Q: What surface does this minibinder cover on its target, hypoxanthine phosphoribosyltransferase from a Lentisphaerota bacterium?

The target is: MVHTQPKRFLTGTEVLHDSFRLARLVDASAWEPDLLIILWRGGAPIGIAVHEYFVYKHRRKDHRVIACRSYAGTEPLDRLDIAVNEQDLAMIRPGRRVLVIDDIFDTGRTAMRIKELVVSRGAEARIATLFWKPANNRTAGRPDYYLHQTDQWVVFPHELEGLTPEEVRQKGPVVYDVLHGAGERSPAP

The starting binder is: NSSSADRLEELIDLLQEAIEEVRAGENKDWAKQVLEIARDVAKDDPEIAQDPEFQKLLQELENQ

Predicted complex (target, then binder):
Amino acid sequence: MVHTQPKRFLTGTEVLHDSFRLARLVDASAWEPDLLIILWRGGAPIGIAVHEYFVYKHRRKDHRVIACRSYAGTEPLDRLDIAVNEQDLAMIRPGRRVLVIDDIFDTGRTAMRIKELVVSRGAEARIATLFWKPANNRTAGRPDYYLHQTDQWVVFPHELEGLTPEEVRQKGPVVYDVLHGAGERSPAP
Amino acid sequence: NSSSADRLEELIDLLQEAIEEVRAGENKDWAKQVLEIARDVAKDDPEIAQDPEFQKLLQELENQ
């Protein structure tokens, strides 16, 4: 029997605060992005916060949300299907600086595929994530900006896929009740 | 699009925060990146590199 590390459950407040710190790292660098590519799904809450950071600074950014899928329930992690539309592709033009935003750089395959797409269209790309798992990296790349390195399994506040009911309880009683029993309680007065 | 003076002001604030976070035992990986970013920016901008407050804070964070 093997002792496994407990999963690290993040709060929404932690993710929000970390996302503003991530934006601040990008802002402090001499590399100003023109376009945010926000990876669906995990990148969405982070990308919203990063976008809002730049809105507050009066430097609003163009942005697009892009999803990637693995094939047919199987994958080597090295096979990804990227669904982009013509409007998304039109925004990736030579000379632009594209910030790719996701929640975690785990194997790195998704973020690096998007970076390859951006570079193939003549633009520069940098990758920003809240977490980096260097031991899991299956690419030659890494995030250009990150808040934390970890080897733990990280559970983001919006994430439910693949969790057991016991793990959902660890998110807190409100989430658990909504999913498993909130409709069975008597209404408060 | 920021001027060197604006960027310097932002880096000074960021270095101060990173020092405070490390002293509190928090956000050490983030603070390392603040240090790396500050070094990279200063490498290409002598006005920032020569600023006495910037030099002081950079050294302080390096000593953490």
């Amino acid at each position: 029997m093997v002792h496994t590390q407990p999963k690290r459950f993040l709060t929404g407040t932690e993710v929000l605060h970390d996302s503003f710190r991530l934006a601040r790292l990008v802002d402090a660098s001499a590399w100003e992005p023109d376009l945010l590519i926000i990876l669906w799904r995990g990148g969405a809450p982070i990308g919203i916060a990063v976008h809002e950071y730049f809105v507050y600074k009066h430097r609003r950014k163009d942005h697009r949300v892009i999803a990637c899928r693995s094939y047919a329930g199987t994958e080597p992690l090295d096979r990804l299907d990227i669904a982009v539309n013509e409007q998304d592709l039109a925004m990736i033009r030579p000379g632009r600086r594209v910030l790719v935003i996701d929640d975690i750089f785990d194997t790195g395959r998704t973020a690096m595929r998007i970076k390859e797409l951006v570079v193939s269209r003549g633009a520069e790309a940098r990758i920003a994530t809240l977490f980096w798992k260097p031991a899991n990296n299956r690419t030659a790349g890494r995030p250009d900006y990150y808040l934390h390195q970890t080897d733990q399994w990280v559970v983001f506040p919006h994430e439910l896929e693949g969790l057991t009911p016991e793990e959902v309880r660890q998110k807190g009683p409100v989430v658990y009740d909504v999913l498993h029993g909130a409709g069975e309680r008597s209404p408060a007065p | 699009n920021s001027s060197s003076a604006d960027r310097l002001e932002e880096l000074i604030d960021l270095l101060q925060e990173a020092i405070e976070e490390v002293r509190a035992g928090e956000n050490k990986d983030w603070a390392k990146q603040v240090l790396e970013i500050a070094r990279d920016v200063a490498k290409d901008d002598p006005e920032i590199a020569q600023d006495p407050e910037f030099q002081k804070l950079l050294q302080e964070l390096e000593n953490q």

A: Two binder helices lie across a target helix bearing Arg21, Arg24, Leu25, Asp27 and Ala28, the adjoining Ser29 and Ala30, and a loop from Tyr145 to Gln149. Every structure here is computed, and every verdict on binding is a prediction from a modelled interface, not a measurement.

Q: Each step makes replacements in the incumbent, the best binder so far. What comes of serine 2 to lysine with aspartate 44 to glycine?

A: Neither original residue holds a steady contact. The pair is predicted to bind more tightly and becomes the incumbent. Lys2 forms a salt bridge and a backbone hydrogen bond with target Asp27, despite the like charge of target Arg59 nearby. Gly44 makes no lasting contact, so lysine is the likelier contributor.

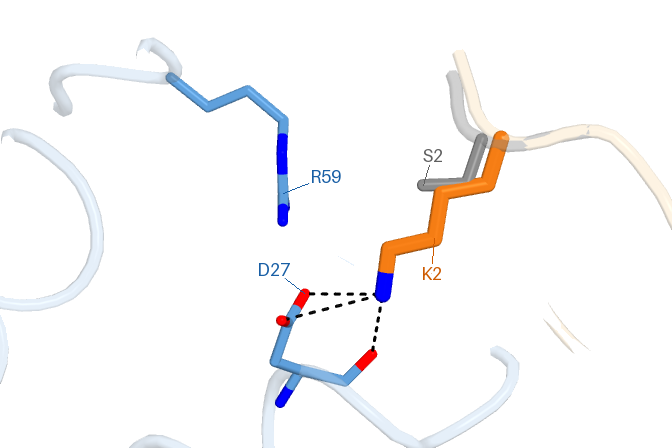
Serine 2 to lysine beside target Asp27 and Arg59, with the old side chain gray, the new one orange and target residues blue. The close-ups each come from a single predicted structure, whose polar contacts are dashed; a bond that most other predictions lack is treated as absent in the text.

Q: And leucine 14 to alanine with aspartate 29 to glutamate?

A: Leu14 rests against target Arg24, while Asp29 touches target His148 and hydrogen-bonds to the Gln149 backbone. The design ranks far worse. Its placement on the target is too uncertain to read contacts from, so the cause stays open.

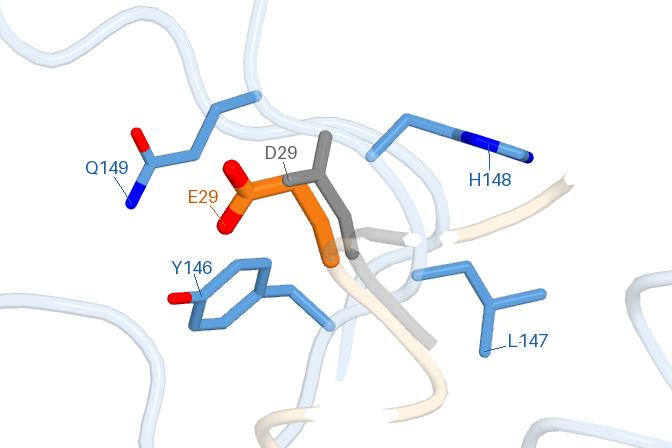
Aspartate 29 to glutamate beside target Tyr146 through Gln149.

Q: What about arginine 7 to tyrosine with aspartate 13 to serine?

A: Arg7 hydrogen-bonds to the backbone of target Ala28 and Ser29, and Asp13 grazes target Arg24. Predicted binding is weaker. Tyr7 keeps those bonds and leans on Ala28, while Ser13 still grazes Arg24, so the contacts don't explain the decline.

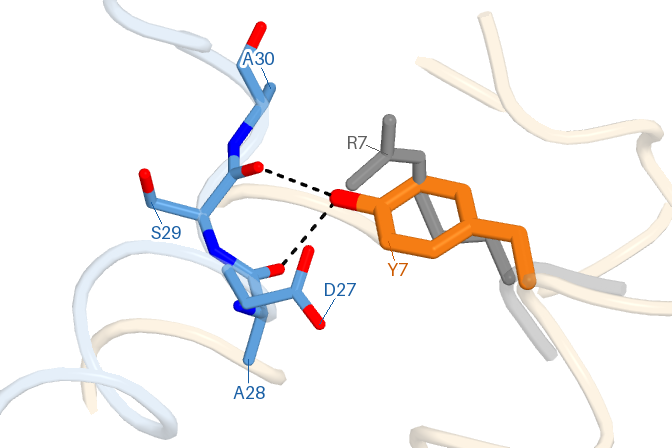
Arginine 7 to tyrosine beside target Asp27 through Ala30.

Q: Next, asparagine 27 to aspartate with valine 41 to alanine?

A: Asn27 brushes target Arg21 and His148, and Val41 sits against target Ser29 and Ala30. This ranks worse. Asp27 of the binder brushes only His148, and Ala41 loses its contacts, probably being too short. Binder Gln33 also loses a hydrogen bond to target Tyr146.

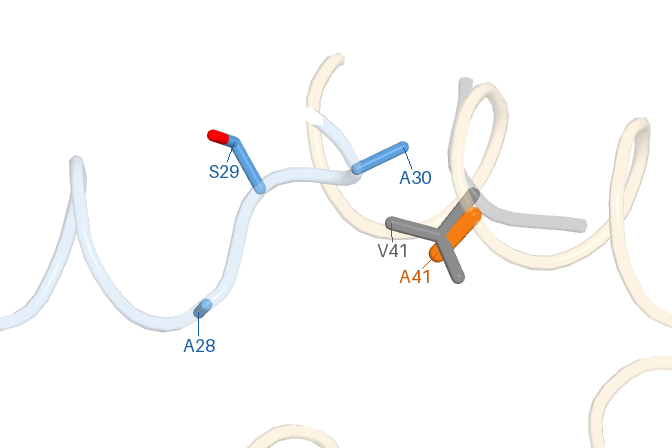
Valine 41 to alanine beside target Ala28, Ser29 and Ala30.

Q: How does glutamate 21 to leucine fare with glutamate 36 to tyrosine?

A: Glu21 forms a salt bridge with target Arg21, whereas Glu36 has no steady partner. The variant is predicted to bind more weakly. Neither new residue engages the target, and the lost charge pair is a plausible cost.

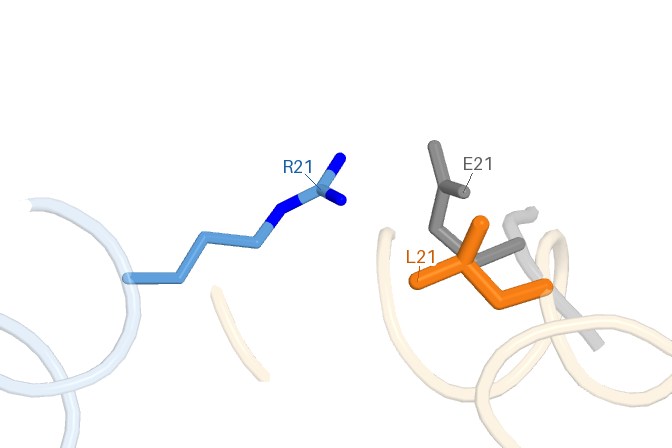
Glutamate 21 to leucine beside target Arg21.

Q: And leucine 14 to tyrosine with asparagine 27 to tyrosine?

A: Leu14 lies against target Arg24, and Asn27 skims target Arg21 and His148. The result ranks worse. Yet Tyr14 additionally reaches target Leu25 and Ala28, and Tyr27 hydrogen-bonds to target Asp18 and Arg21. Binder Trp30 loses contact with Arg21, so the rings may gain their contacts at its expense.

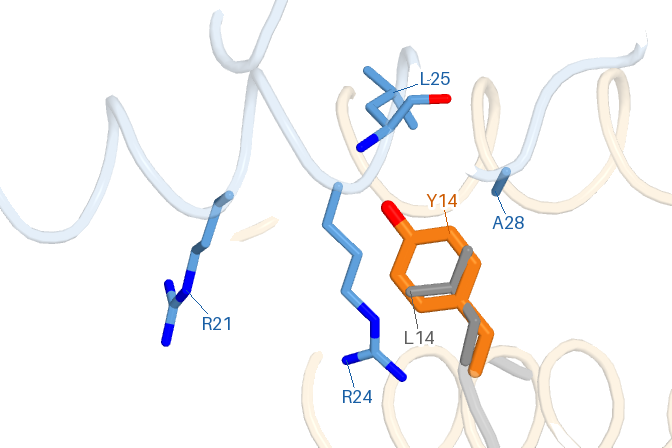
Leucine 14 to tyrosine beside target Arg21, Arg24, Leu25 and Ala28.

Q: What follows from lysine 2 to serine with aspartate 29 to glutamate?

A: Lys2 pairs with target Asp27, and Asp29 bonds to the target's Gln149 backbone. Predicted binding is far weaker. Ser2 has no steady contact, Glu29 bonds to target Tyr146 instead, and binder Trp30 loses its backbone hydrogen bond with target Leu147. Beyond the lost salt bridge, the longer acid may unsettle the fit along this loop.

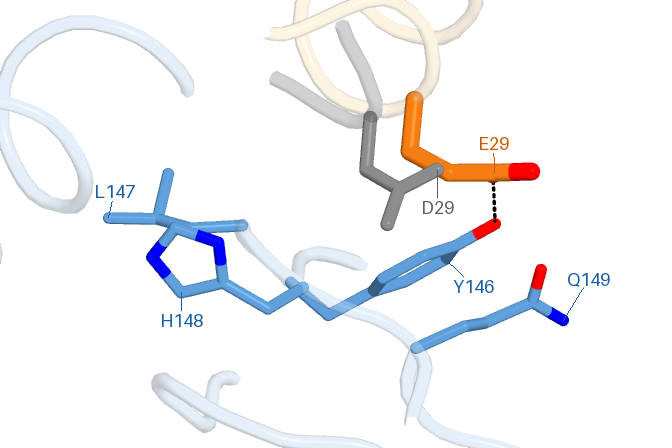
Aspartate 29 to glutamate beside target Tyr146, Leu147, His148 and Gln149.

Q: Then glutamine 33 to asparagine with isoleucine 37 to leucine?

A: Gln33 touches target Leu25 and bonds to Tyr146, while Ile37 nestles among target Leu25, Ala28, Ser29 and Tyr145. The pair ranks far worse. Asn33 bonds to the Tyr146 backbone but misses Leu25, Leu37 misses Tyr145, and binder Trp30 leaves Leu25. Looser hydrophobic packing is the likely cost.

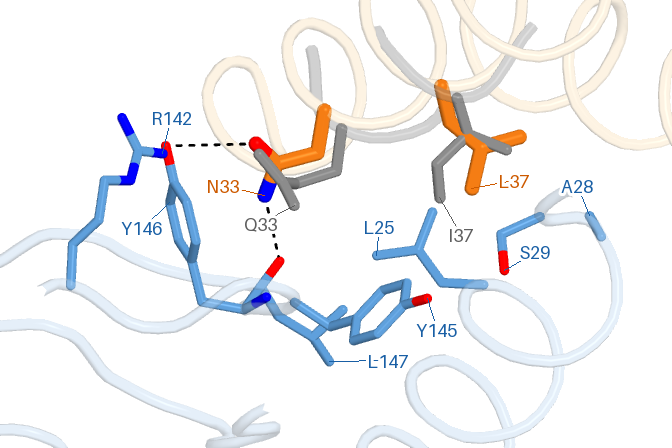
Isoleucine 37 to leucine and glutamine 33 to asparagine beside target Leu25, Ala28, Tyr145 and Tyr146.

Q: How about arginine 7 to glutamine with valine 41 to isoleucine?

A: Arg7 bonds to the target backbone at Ala28 and Ser29, and Val41 meets target Ser29 and Ala30. The design is predicted to bind more weakly. Ile41 retains valine's contacts, but Gln7 makes only glancing ones, perhaps lacking the reach for those hydrogen bonds.

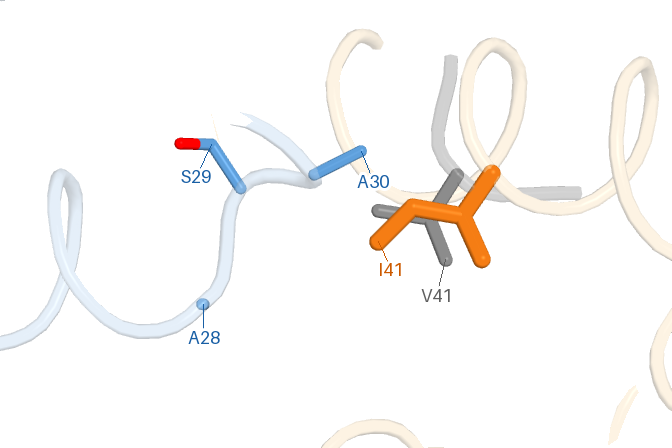
Valine 41 to isoleucine beside target Ala28, Ser29 and Ala30.

Q: And leucine 11 to valine with isoleucine 37 to valine?

A: Leu11 grazes target Ala28, and Ile37 lies between target Leu25 and Tyr145. This ranks worse. Val11 falls out of contact, and although Val37 keeps isoleucine's partners, binder Trp30 loses Leu25. The smaller side chains probably fill the interface less well.

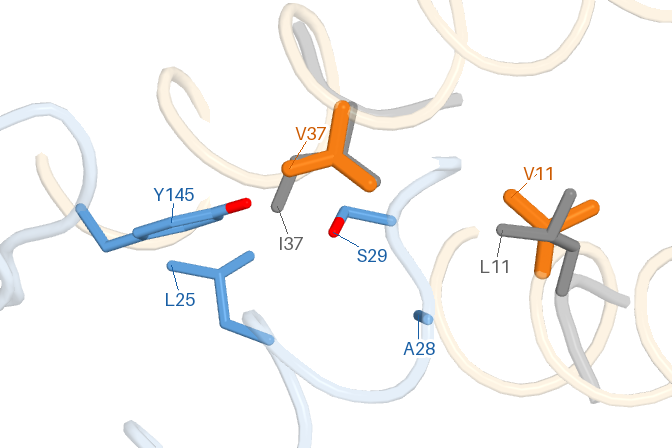
Isoleucine 37 to valine and leucine 11 to valine beside target Leu25, Ala28, Ser29 and Tyr145.

Q: What of tryptophan 30 to tyrosine with isoleucine 37 to phenylalanine?

A: Trp30 covers target Arg21, Leu25 and Leu147, with a backbone bond to the last, and Ile37 adjoins target Leu25, Ala28, Ser29 and Tyr145. Far weaker binding is predicted. Tyr30 keeps only a touch on Leu147, and Phe37 loses Ala28. The bulky phenylalanine may disturb the helix's seating, though it isn't tested alone.

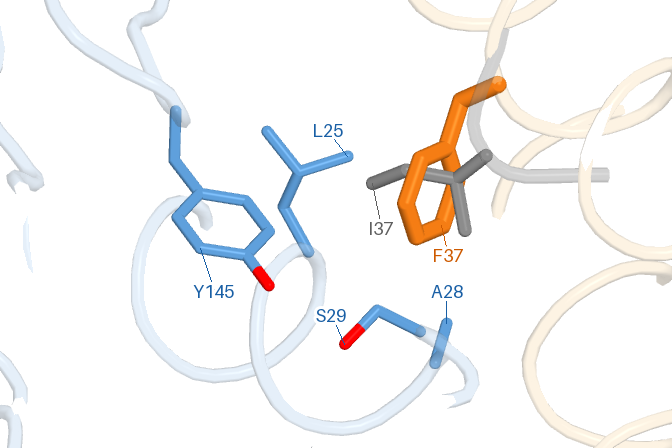
Isoleucine 37 to phenylalanine beside target Leu25, Ala28, Ser29 and Tyr145.

Q: Next, aspartate 29 to leucine with isoleucine 37 to threonine?

A: Asp29 bonds to the target's Gln149 backbone, and Ile37 occupies the patch by target Leu25 and Tyr145. The variant ranks far worse. Leu29 touches target His148, but its side chain cannot hydrogen-bond. Thr37 loses Tyr145, and binder Trp30 loses Leu25. Both replacements seem chemically mismatched to their surroundings.

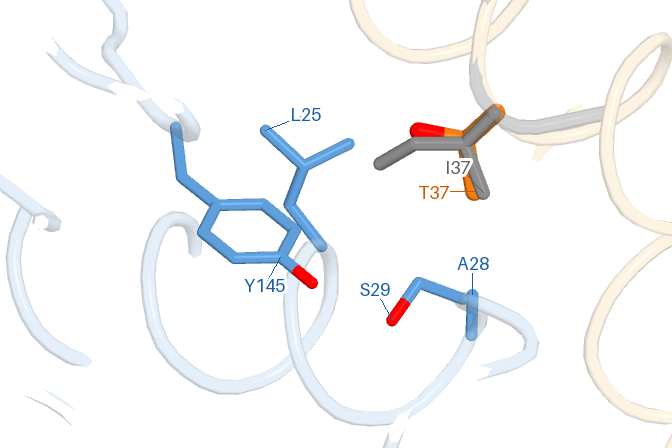
Isoleucine 37 to threonine beside target Leu25, Ala28, Ser29 and Tyr145.

Q: And leucine 11 to glutamine with glutamine 33 to methionine?

A: Leu11 skims target Ala28, while Gln33 touches target Leu25 and bonds to Tyr146. The pair is predicted to bind more tightly and becomes the incumbent. Gln11 hydrogen-bonds to the Ala28 backbone, and Met33 trades its bond for packing across target Leu25, Tyr145 and Tyr146. Either gain could offset the loss of binder Glu21's salt bridge.

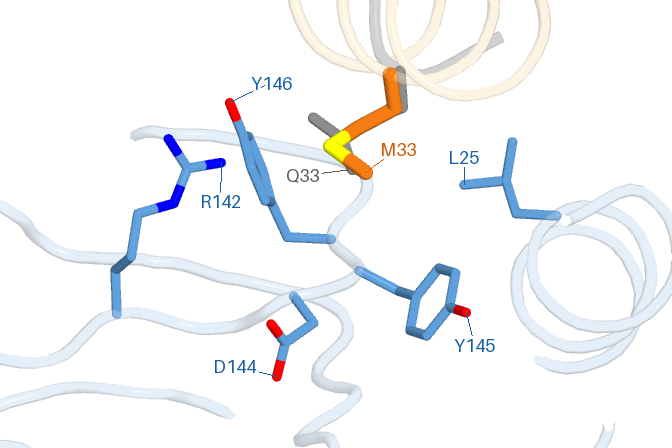
Glutamine 33 to methionine beside target Leu25, Tyr145 and Tyr146.

Q: How does leucine 14 to isoleucine do with aspartate 40 to glutamate?

A: Leu14 leans on target Arg24, and Asp40 brushes target Ala30. The design ranks worse. Ile14 keeps its contact, while Glu40 settles against Ala30 and gains a salt bridge with target Arg126. These contacts don't account for the drop.

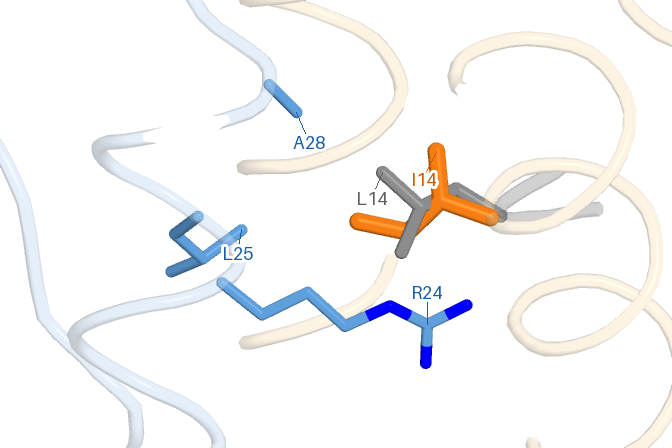
Leucine 14 to isoleucine beside target Arg24, Leu25 and Ala28.

Q: What about glutamate 17 to glutamine with valine 34 to arginine?

A: Glu17 forms a salt bridge with target Arg24, and Val34 grazes target Leu25. Predicted binding is far weaker. Gln17 offers only a hydrogen bond, although binder Asp13 now pairs with Arg24. Arg34 still grazes Leu25, putting charge near a hydrophobic patch, which may also hurt.

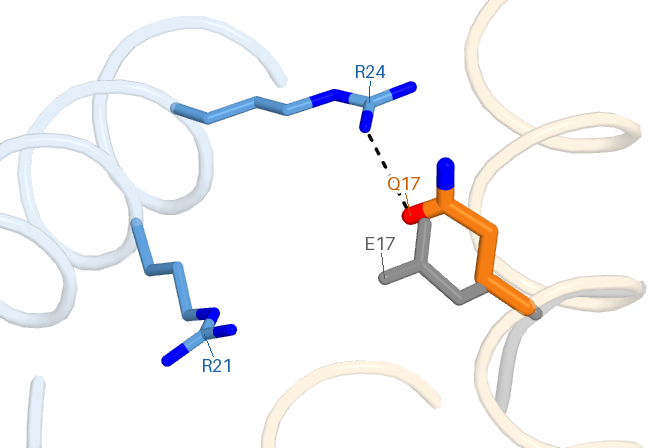
Glutamate 17 to glutamine beside target Arg21 and Arg24.

Q: And asparagine 27 to glutamine with valine 34 to leucine?

A: Asn27 lightly meets target Arg21 and His148, as Val34 does target Leu25. This ranks far worse. Gln27 remains peripheral, Leu34 presses against Leu25, and binder Glu21 regains its salt bridge. Crowding is conceivable, but the contacts offer no clear explanation.

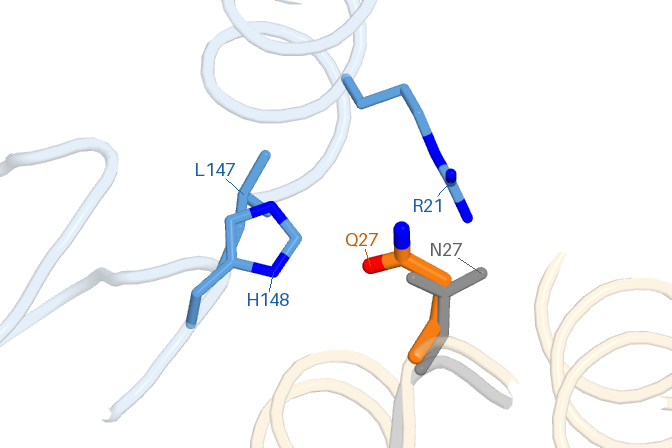
Asparagine 27 to glutamine beside target Arg21, Leu147 and His148.

Q: Then glutamate 10 to arginine with aspartate 29 to leucine?

A: Glu10 touches target Ala28 near the like-charged target Asp27, and Asp29 holds target His148 and Gln149. The variant is predicted to bind far more weakly. No reliable bound arrangement emerges. Suspicion falls on losing Asp29, since every design without it fares badly, though always with a second replacement.

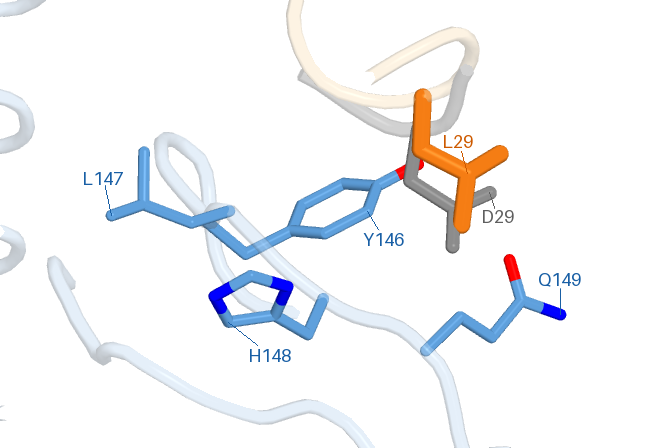
Aspartate 29 to leucine beside target Tyr146 through Gln149.

Q: What comes of valine 22 to threonine with tryptophan 30 to tyrosine?

A: Val22 has no steady target contact, while Trp30 spans target Arg21, Leu25 and Leu147. The design ranks about the same, so the incumbent stays. Thr22 remains out of contact. Tyr30 keeps all three partners, losing the Leu147 backbone bond but bonding to target Arg24. That tolerance suggests phenylalanine 37 was the larger problem in the earlier pairing.

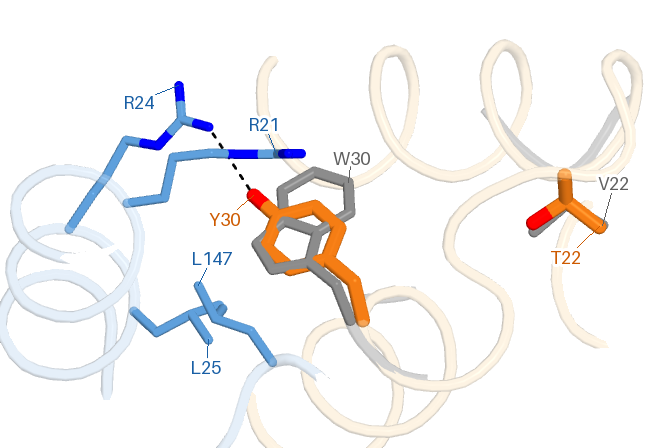
Tryptophan 30 to tyrosine and valine 22 to threonine, with target Arg21, Arg24, Leu25 and Leu147.

Q: Which design is best overall?

A: The one carrying Lys2, Gln11, Met33 and Gly44. It ranks far better than the start, and its predicted interface is confident.

Its sequence is: NKSSADRLEEQIDLLQEAIEEVRAGENKDWAKMVLEIARDVAKGDPEIAQDPEFQKLLQELENQ

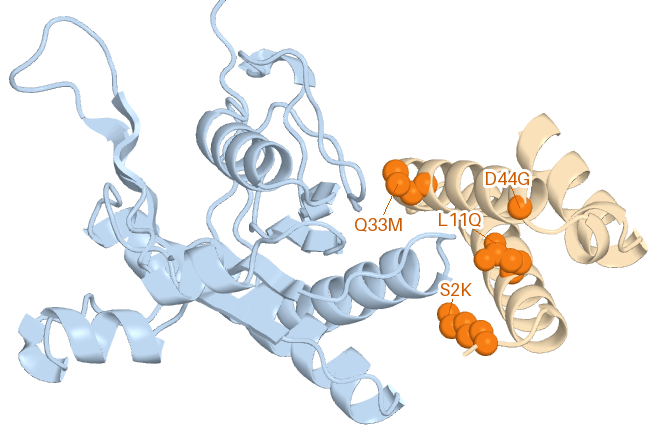
The final complex, with the target pale blue, the binder pale orange and side chains that differ from the start as orange spheres.

Q: What does this target want from a binder?

A: The predictions favor a hydrophobic center around target Leu25, Tyr145 and Leu147, supplied by an aromatic ring at binder position 30, methionine at 33 and isoleucine at 37. Binder Val41 covers target Ser29 and Ala30, and binder Leu14 rests on target Arg24.

Around that center, they favor polar groups of suitable reach: binder Lys2 for target Asp27, Glu17 for target Arg24, Arg7 and Gln11 for the target backbone around Ala28, and Asp29 for the target backbone at Gln149.

They disfavor replacing binder Asp29 or Ile37, even with close relatives, and enlarging binder Asn27 or Val34. Extra contacts alone do not ensure a better rank. Because replacements come in pairs, each preference for a single position remains an inference.